# Side-chain requirements of a minibinder against a phospholipid transport protein

## The target and its site

The target was a phospholipid transport system transporter-binding protein from Nitrosomonadaceae, or possibly one domain of it.

Target sequence: MVIQREGRRIYVRGPVIFDNVVEMTRQGIALLDEDGLIVDLAEVIELDSSAISMLFEWLRVAHTRNQQLYYVNLPANLGSLMQLYGVTDFVPFDHTITQ

The binder was an 80-residue helical minibinder.

Starting sequence: MTEKEKKLAEAERKAIFFSPLASFIDKNSEKVKKIRKEAKELAKEYKEEIKELAKELKKKSKDSFLLIIAEGLEELLKEI

Folding the sequences together gives this model.
């Protein structure tokens, strides 16, 4: 299973690339069933820019459900791309969510 | 990079703040209002170039992020 929930953490394991991103996005949406979930990206092994669309769609869905959703362990290359587009300050992907 | 190319790159980067996918971002924040205002000023000056940029990004439709940017450029053009 590429996306797995363990308690309040959702783990993304394996590649997030063009070929699989739509299905991975759909699977992740099915897991967004409570407030304060944490998506852990430490085990993403391969990615392209389509991964940003996945992260944004999950945030959009959580927003429509009035849920807070947080990202941890963002891969450096994805973080650099998000910084280029100036969206880093608007994506909750740091440790300050421990409150 | 020419001045025009720099301005088009700036518009491309700011286009995401017009995309429906970025609706989780608070458009009422002063930072976002400023970014959107700057993007509209660019679009008024480089309207035809931005239309062409959106078309070019749509031709690369296999990259879902580029489609989000192209949609943002189209929404930006509707607001000027």
């Amino acid at each position: 299973m590429v996306i797995q929930r363990e308690g309040r953490r959702i783990y993304v394991r394996g590649p997030v690339i063009f070929d699989n991103v739509v299905e991975m996005t759909r699977q992740g949406i099915a897991l967004l069933d409570e407030d304060g979930l944490i998506v852990d990206l430490a085990e993403v092994i391969e990615l392209d820019s389509s991964a940003i669309s996945m992260l944004f769609e999950w945030l959009r869905v959580a927003h429509t459900r009035n849920q807070q959703l947080y990202y941890v362990n963002l891969p450096a290359n994805l973080g650099s791309l998000m910084q280029l587009y100036g969206v880093t300050d608007f994506v909750p992907f740091d440790h300050t969510i421990t409150q | 990079m020419t001045e025009k190319e720099k301005k088009l790159a700036e518009a491309e980067r700011k286009a995401i703040f017009f995309s429906p996918l970025a609706s989780f971002i608070d458009k009422n924040s002063e930072k976002v209002k400023k970014i959107r205002k700057e993007a509209k000023e660019l679009a008024k000056e480089y309207k035809e170039e931005i239309k062409e940029l959106a078309k070019e990004l749509k031709k690369k439709s296999k990259d879902s992020f580029l489609l989000i940017i192209a949609e943002g450029l189209e929404e930006l053009l509707k607001e000027i």

The site on the target was largely helical. It included F18 and V21, a serine-rich stretch (S49, S50, I52 and S53), the adjoining F56, L59, R60 and H63, and a segment bearing L84, Y85, V87, D89 and F90. The binder faced it with helices 1, 2 and 4 and two loops. Nothing here was measured; every structure and effect is a prediction. Each design was made from, and compared with, the best one so far, called the current lead.

## Helix 2 and the preceding loop

The helix 2 mutation K31F was predicted to weaken binding. Binder K31 had formed a salt bridge with target D89 and rested against F90. Phenylalanine cannot supply that charge, which may explain the loss, although the variant could not be placed reliably on the target.

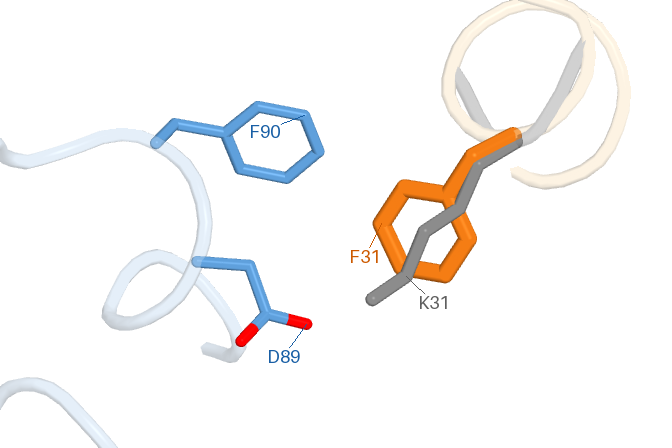
K31F beside target D89 and F90, with the variant laid onto the earlier pose (old side chain gray, new orange, target residues blue). Dashes in these pictures mark polar contacts in a single prediction; the text follows the consensus of the predictions, so the two can differ.

Predicted affinity was also lower for S23E with K78E. In the loop, binder S23 had only grazed target R60 and H63, whereas E23 formed a salt bridge with R60. Position 78, on helix 4, had no lasting contact in either form. The contacts did not explain the decline.

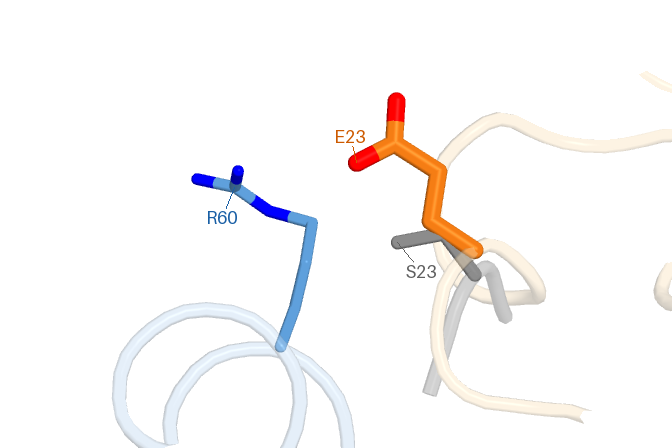
S23E with target R60.

The loop mutation L21A was predicted to strengthen binding, and this design became the current lead. Leucine had lain against target S53, F56 and E57, while alanine only brushed F56 and R60, and binder I16 gained contact with target Y85. Removing bulk may have let neighbouring side chains settle better.

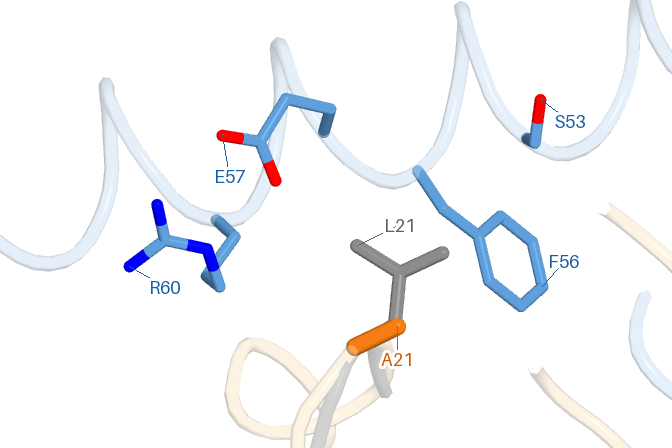
L21A with target S53, F56, E57 and R60.

## Helix 3

L57I left predicted affinity essentially unchanged and was not kept. Neither side chain engaged the target steadily, and the loss of the contact between binder I16 and target Y85 carried no evident cost.

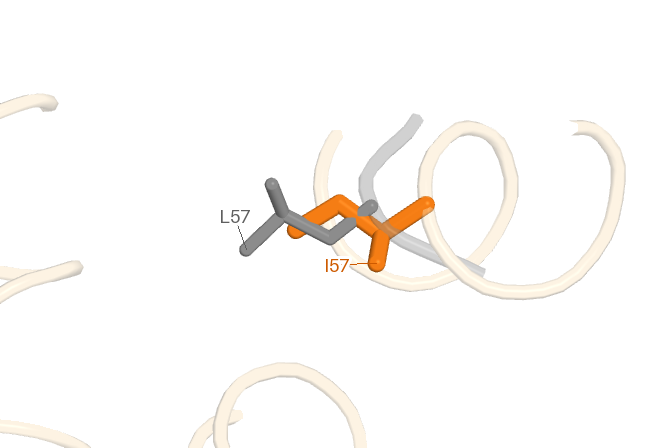
L57I, with no target residue near enough to draw.

## The loop facing target F56 and H63

A design combining P20D and F24H was predicted to bind much more weakly. Binder F24 had spanned target F56, L59, R60 and H63, while P20 scarcely reached R60. No dependable pose emerged. The more polar histidine probably suited this patch poorly, but losing the rigid proline could also have mattered.

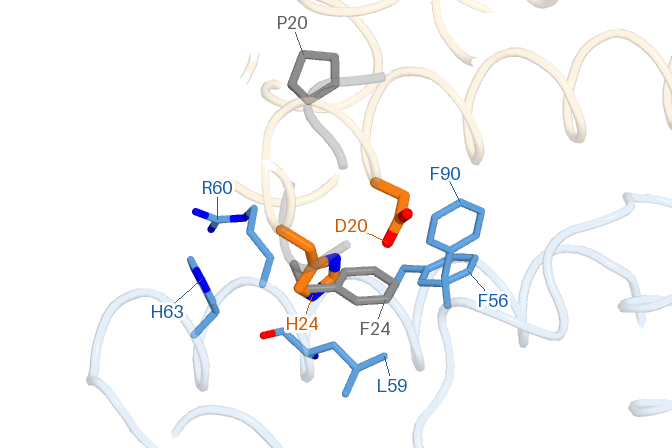
F24H and P20D with target F56, L59, R60, H63 and F90.

E12V with F24R likewise gave far lower predicted affinity and an uncertain placement. Valine could not retain the hydrogen bond from binder E12, on helix 1, to target Y85. Arginine replaced the aromatic ring with a positive charge near target R60, a plausible source of repulsion, though the two effects were not separated.

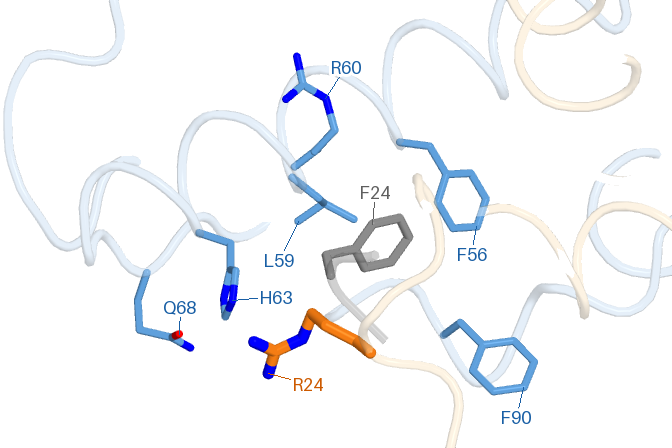
F24R with target F56, L59, R60, H63, Q68 and F90.

## Helix 4 at target S53

Together, S64M and I68D were predicted to strengthen binding, and both joined L21A in the current lead. The two binder positions traded roles. Position 64 gave up a hydrogen bond to target S53 to pack against V21 and S53, while position 68 went from packing against S53 to hydrogen bonding with it. The backbone of binder F65 also bonded to that serine, although I16 lost target Y85 and V87. The pair may have added nonpolar contact while keeping the serine hydroxyl satisfied.

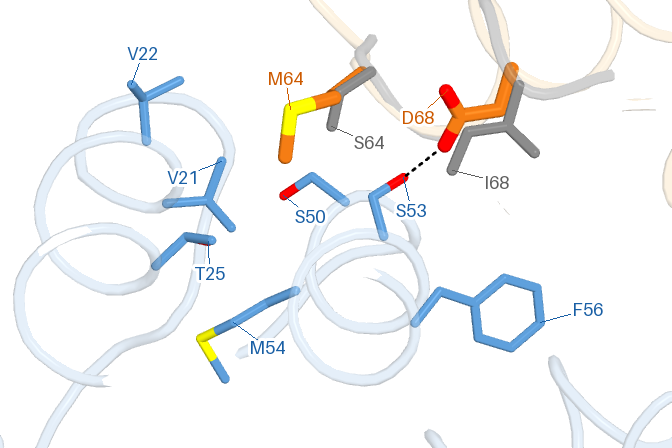
S64M and I68D amid target residues including V21, S50 and S53.

With I25H and D68Y, predicted affinity was much lower. Binder loop position 25 lost its contact with target F90, and Y68 leaned on target S53 without the aspartate's hydrogen bond. Binder M64 and F65 also lost their interactions with that serine, and F17 left target V87. Either mutation could have been responsible.

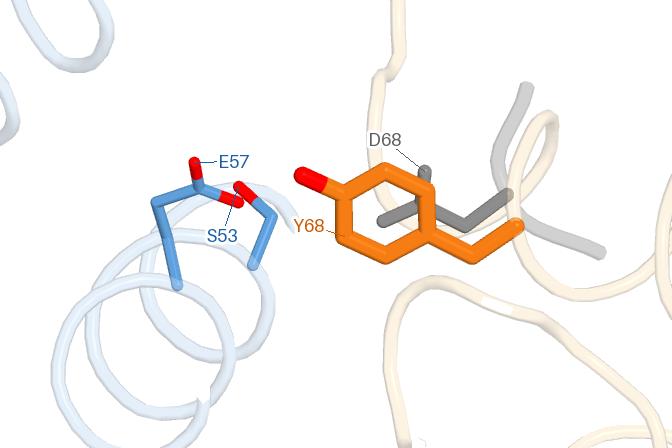
D68Y with target S53 and E57.

## Helix 1 and the adjoining loop

Pairing F17W on helix 1 with A22L in the loop was predicted to weaken binding greatly. Tryptophan preserved the contacts with target V87 and F90 and added a hydrogen bond to the Y85 backbone, while leucine, like alanine, touched target F56. Both side chains were larger, so crowding was possible, but the contacts offered no clear cause.

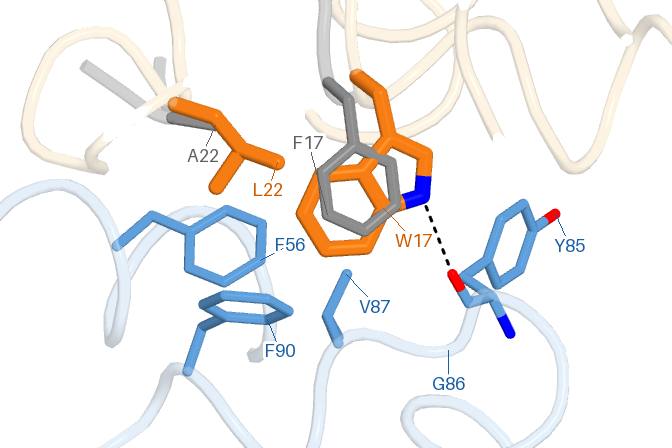
F17W and A22L with target F56, Y85, G86, V87 and F90.

The F24L design was predicted to bind far more weakly. Leucine reached target L59, R60 and H63 but lacked the phenylalanine's contact with F56. Binder A22 also lost target F56, and K31 lost target F90. This single mutation suggested that hydrophobicity was insufficient at position 24, and that the ring's size or flat shape mattered.

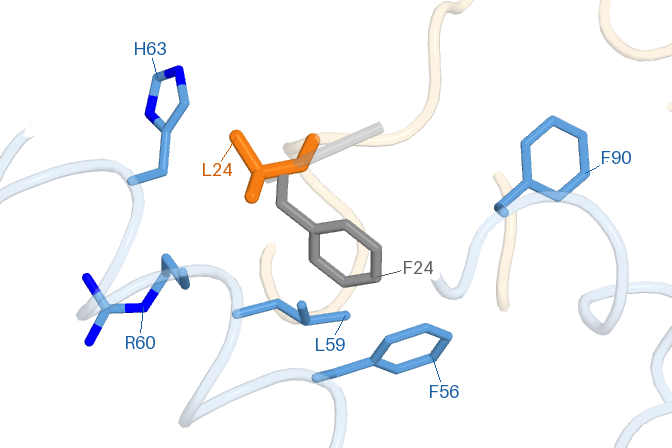
F24L with target F56, L59, R60, H63 and F90.

R13I sharply lowered predicted affinity. The arginine on helix 1 had lain along target L84 and Y85, whereas isoleucine met I52, S53, Y85 and V87 in a different pose. The long arginine side chain may have helped set the binder's orientation.

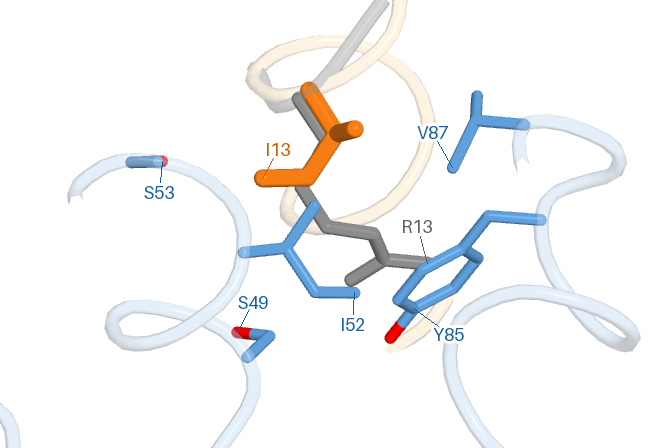
R13I with target S49, I52, S53, Y85 and V87, the old binder laid onto the new pose.

A design carrying E12L and A15G was predicted to bind more tightly and became the current lead. Little changed locally on helix 1: position 12 still only skimmed target Y85, and position 15 made no persistent contact. On helix 4, however, binder M64 gained packing against target F18 and S50 and a backbone hydrogen bond to S50. A subtle reseating was plausible, but could not be assigned to either mutation.

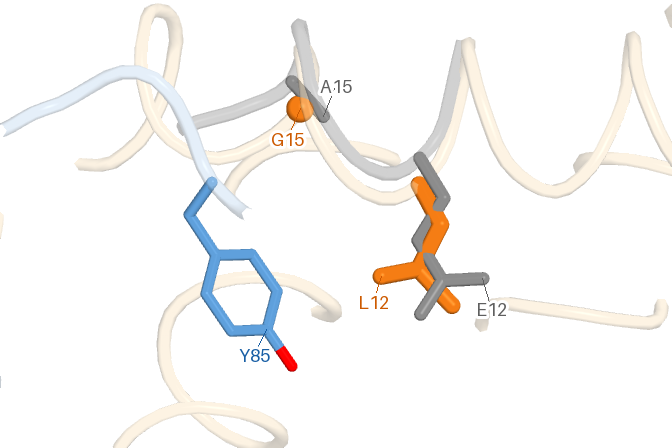
E12L and A15G with target Y85.

## Contacts around target F18 and F90

Predicted affinity fell steeply with A22E and M64V. Binder E22 still touched target F56, but the shorter V64 kept only target V21 and S53, losing F18 and S50. Binder I16, F24 and K31 also lost target F56, H63 and F90, respectively. Reduced reach, a charge beside an aromatic ring, or both may have contributed.

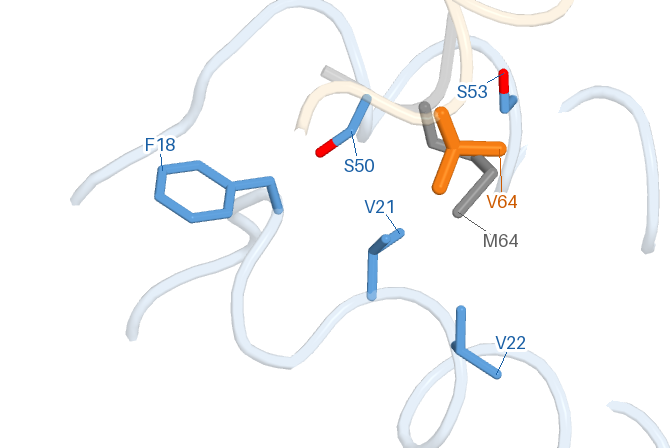
M64V with target F18, V21, V22, S50 and S53.

On helix 2, V32Q was predicted to weaken binding substantially. Glutamine stayed against target F90, as valine had, yet binder D63 lost packing with target S49, and M64 lost target F18 and its hydrogen bond to S50. A longer, polar residue here seemed to disturb distant parts of the interface.

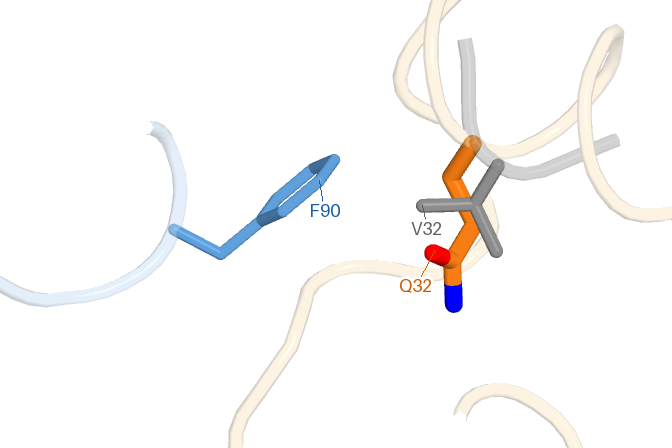
V32Q with target F90.

T2S with M64I gave lower predicted affinity. Binder position 2 had no stable contact before or after, and I64 retained methionine's contacts with target F18, V21, S50 and S53. The branched isoleucine may have fitted less well, but the contacts did not account for the result.

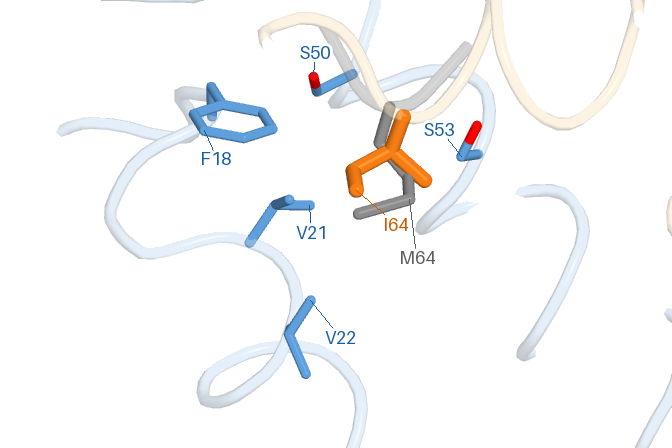
M64I with target F18, V21, V22, S50 and S53.

## Contacts around target Y85, F56 and D89

The combination of R13M and F65L was predicted to bind much more weakly. Binder F65 had nestled among target S49, I52, F56 and Y85, with its backbone bonded to S53, whereas L65 held no steady contact. The pose shifted, and position 13 moved from target L84 and Y85 to S49, I52 and Y85. Either mutation could have driven this movement.

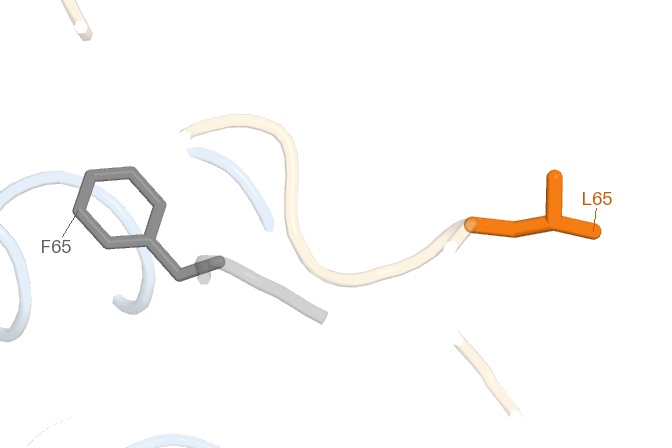
F65L, with the old binder laid onto the new pose and no target residue near enough to draw.

For P20N with F24G, predicted affinity was far lower, and no trustworthy pose was obtained. Glycine removed the ring that had covered target F56, L59, R60 and H63, and asparagine replaced a proline lying lightly against R60. Both mutations probably also loosened the loop.

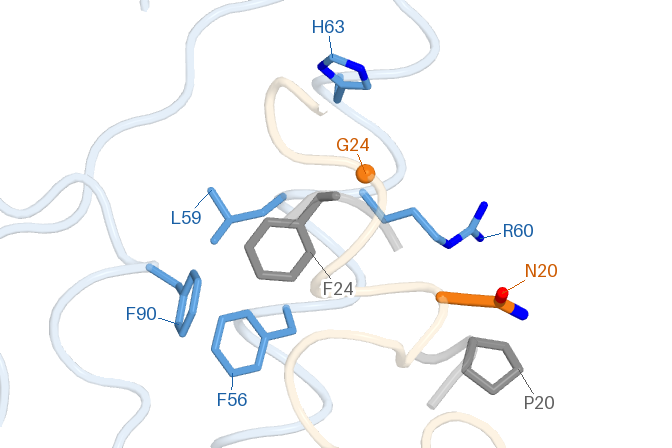
F24G and P20N with target F56, L59, R60, H63 and F90.

V32R and F65S together were predicted to weaken binding severely. Binder R32 remained against target F90. S65 formed hydrogen bonds with target S49 and Y85 but no longer reached I52 or F56, while binder R13 lost target Y85 and F24 lost R60 and H63. The new bonds apparently could not offset the missing ring, the charge at position 32, or both.

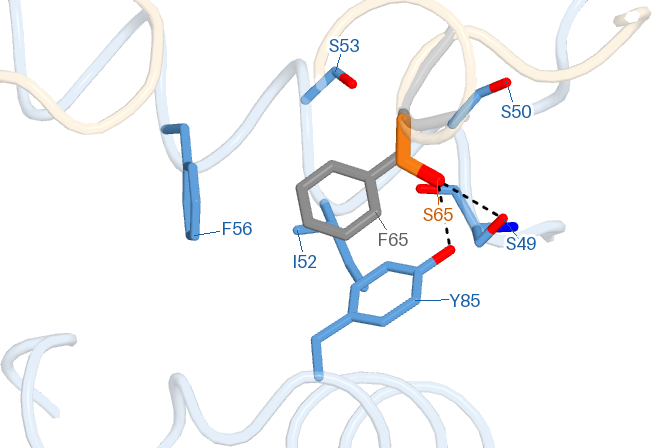
F65S with target S49, S50, I52, S53, F56 and Y85.

The K31R design was predicted to bind about as tightly as the current lead, which was retained. Arginine preserved the salt bridge to target D89 and the contact with F90, consistent with a preference for a long, positively charged side chain.

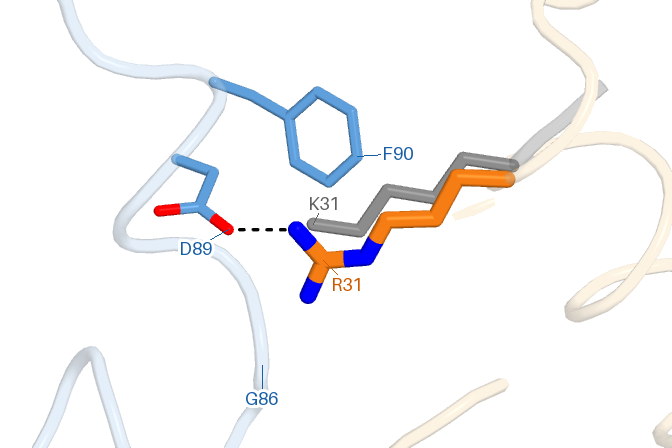
K31R with target G86, D89 and F90.

## The interface as a whole

The best design carried E12L, A15G, L21A, S64M and I68D. It was predicted to bind far more tightly than the starting design, with a confidently modelled interface.

Final sequence: MTEKEKKLAEALRKGIFFSPAASFIDKNSEKVKKIRKEAKELAKEYKEEIKELAKELKKKSKDMFLLDIAEGLEELLKEI

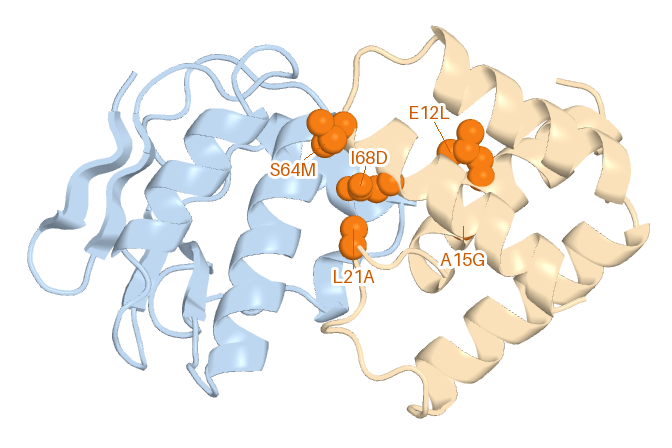
The final complex, with the target pale blue, the binder pale orange and side chains that differ from the start as orange spheres.

The predictions favored two phenylalanine anchors on the binder: F24 against target F56, L59, R60 and H63, and F65 against target S49, I52, F56 and Y85. The evidence was firmer for F24, since F65 was never changed alone. Around them, they favored binder R13 along target L84 and Y85, lysine or arginine at position 31 opposite target D89, and nonpolar F17, I25 and V32 around target F90. A small residue was preferred at binder position 21. On helix 4, the favored pairing was a flexible methionine at 64, reaching target F18 and V21, with an aspartate at 68 bonding to target S53. Binder L12 and G15 helped as a pair, apparently indirectly.

The predictions argued against replacing either anchor, removing the charge at position 31, shortening position 13 or making position 32 polar. Less certainly, because these mutations came in pairs, they disfavored valine or isoleucine at 64 and extra bulk at 17, 22 and 68. An added hydrogen bond or salt bridge did not ensure higher predicted affinity, particularly when aromatic packing was lost alongside it.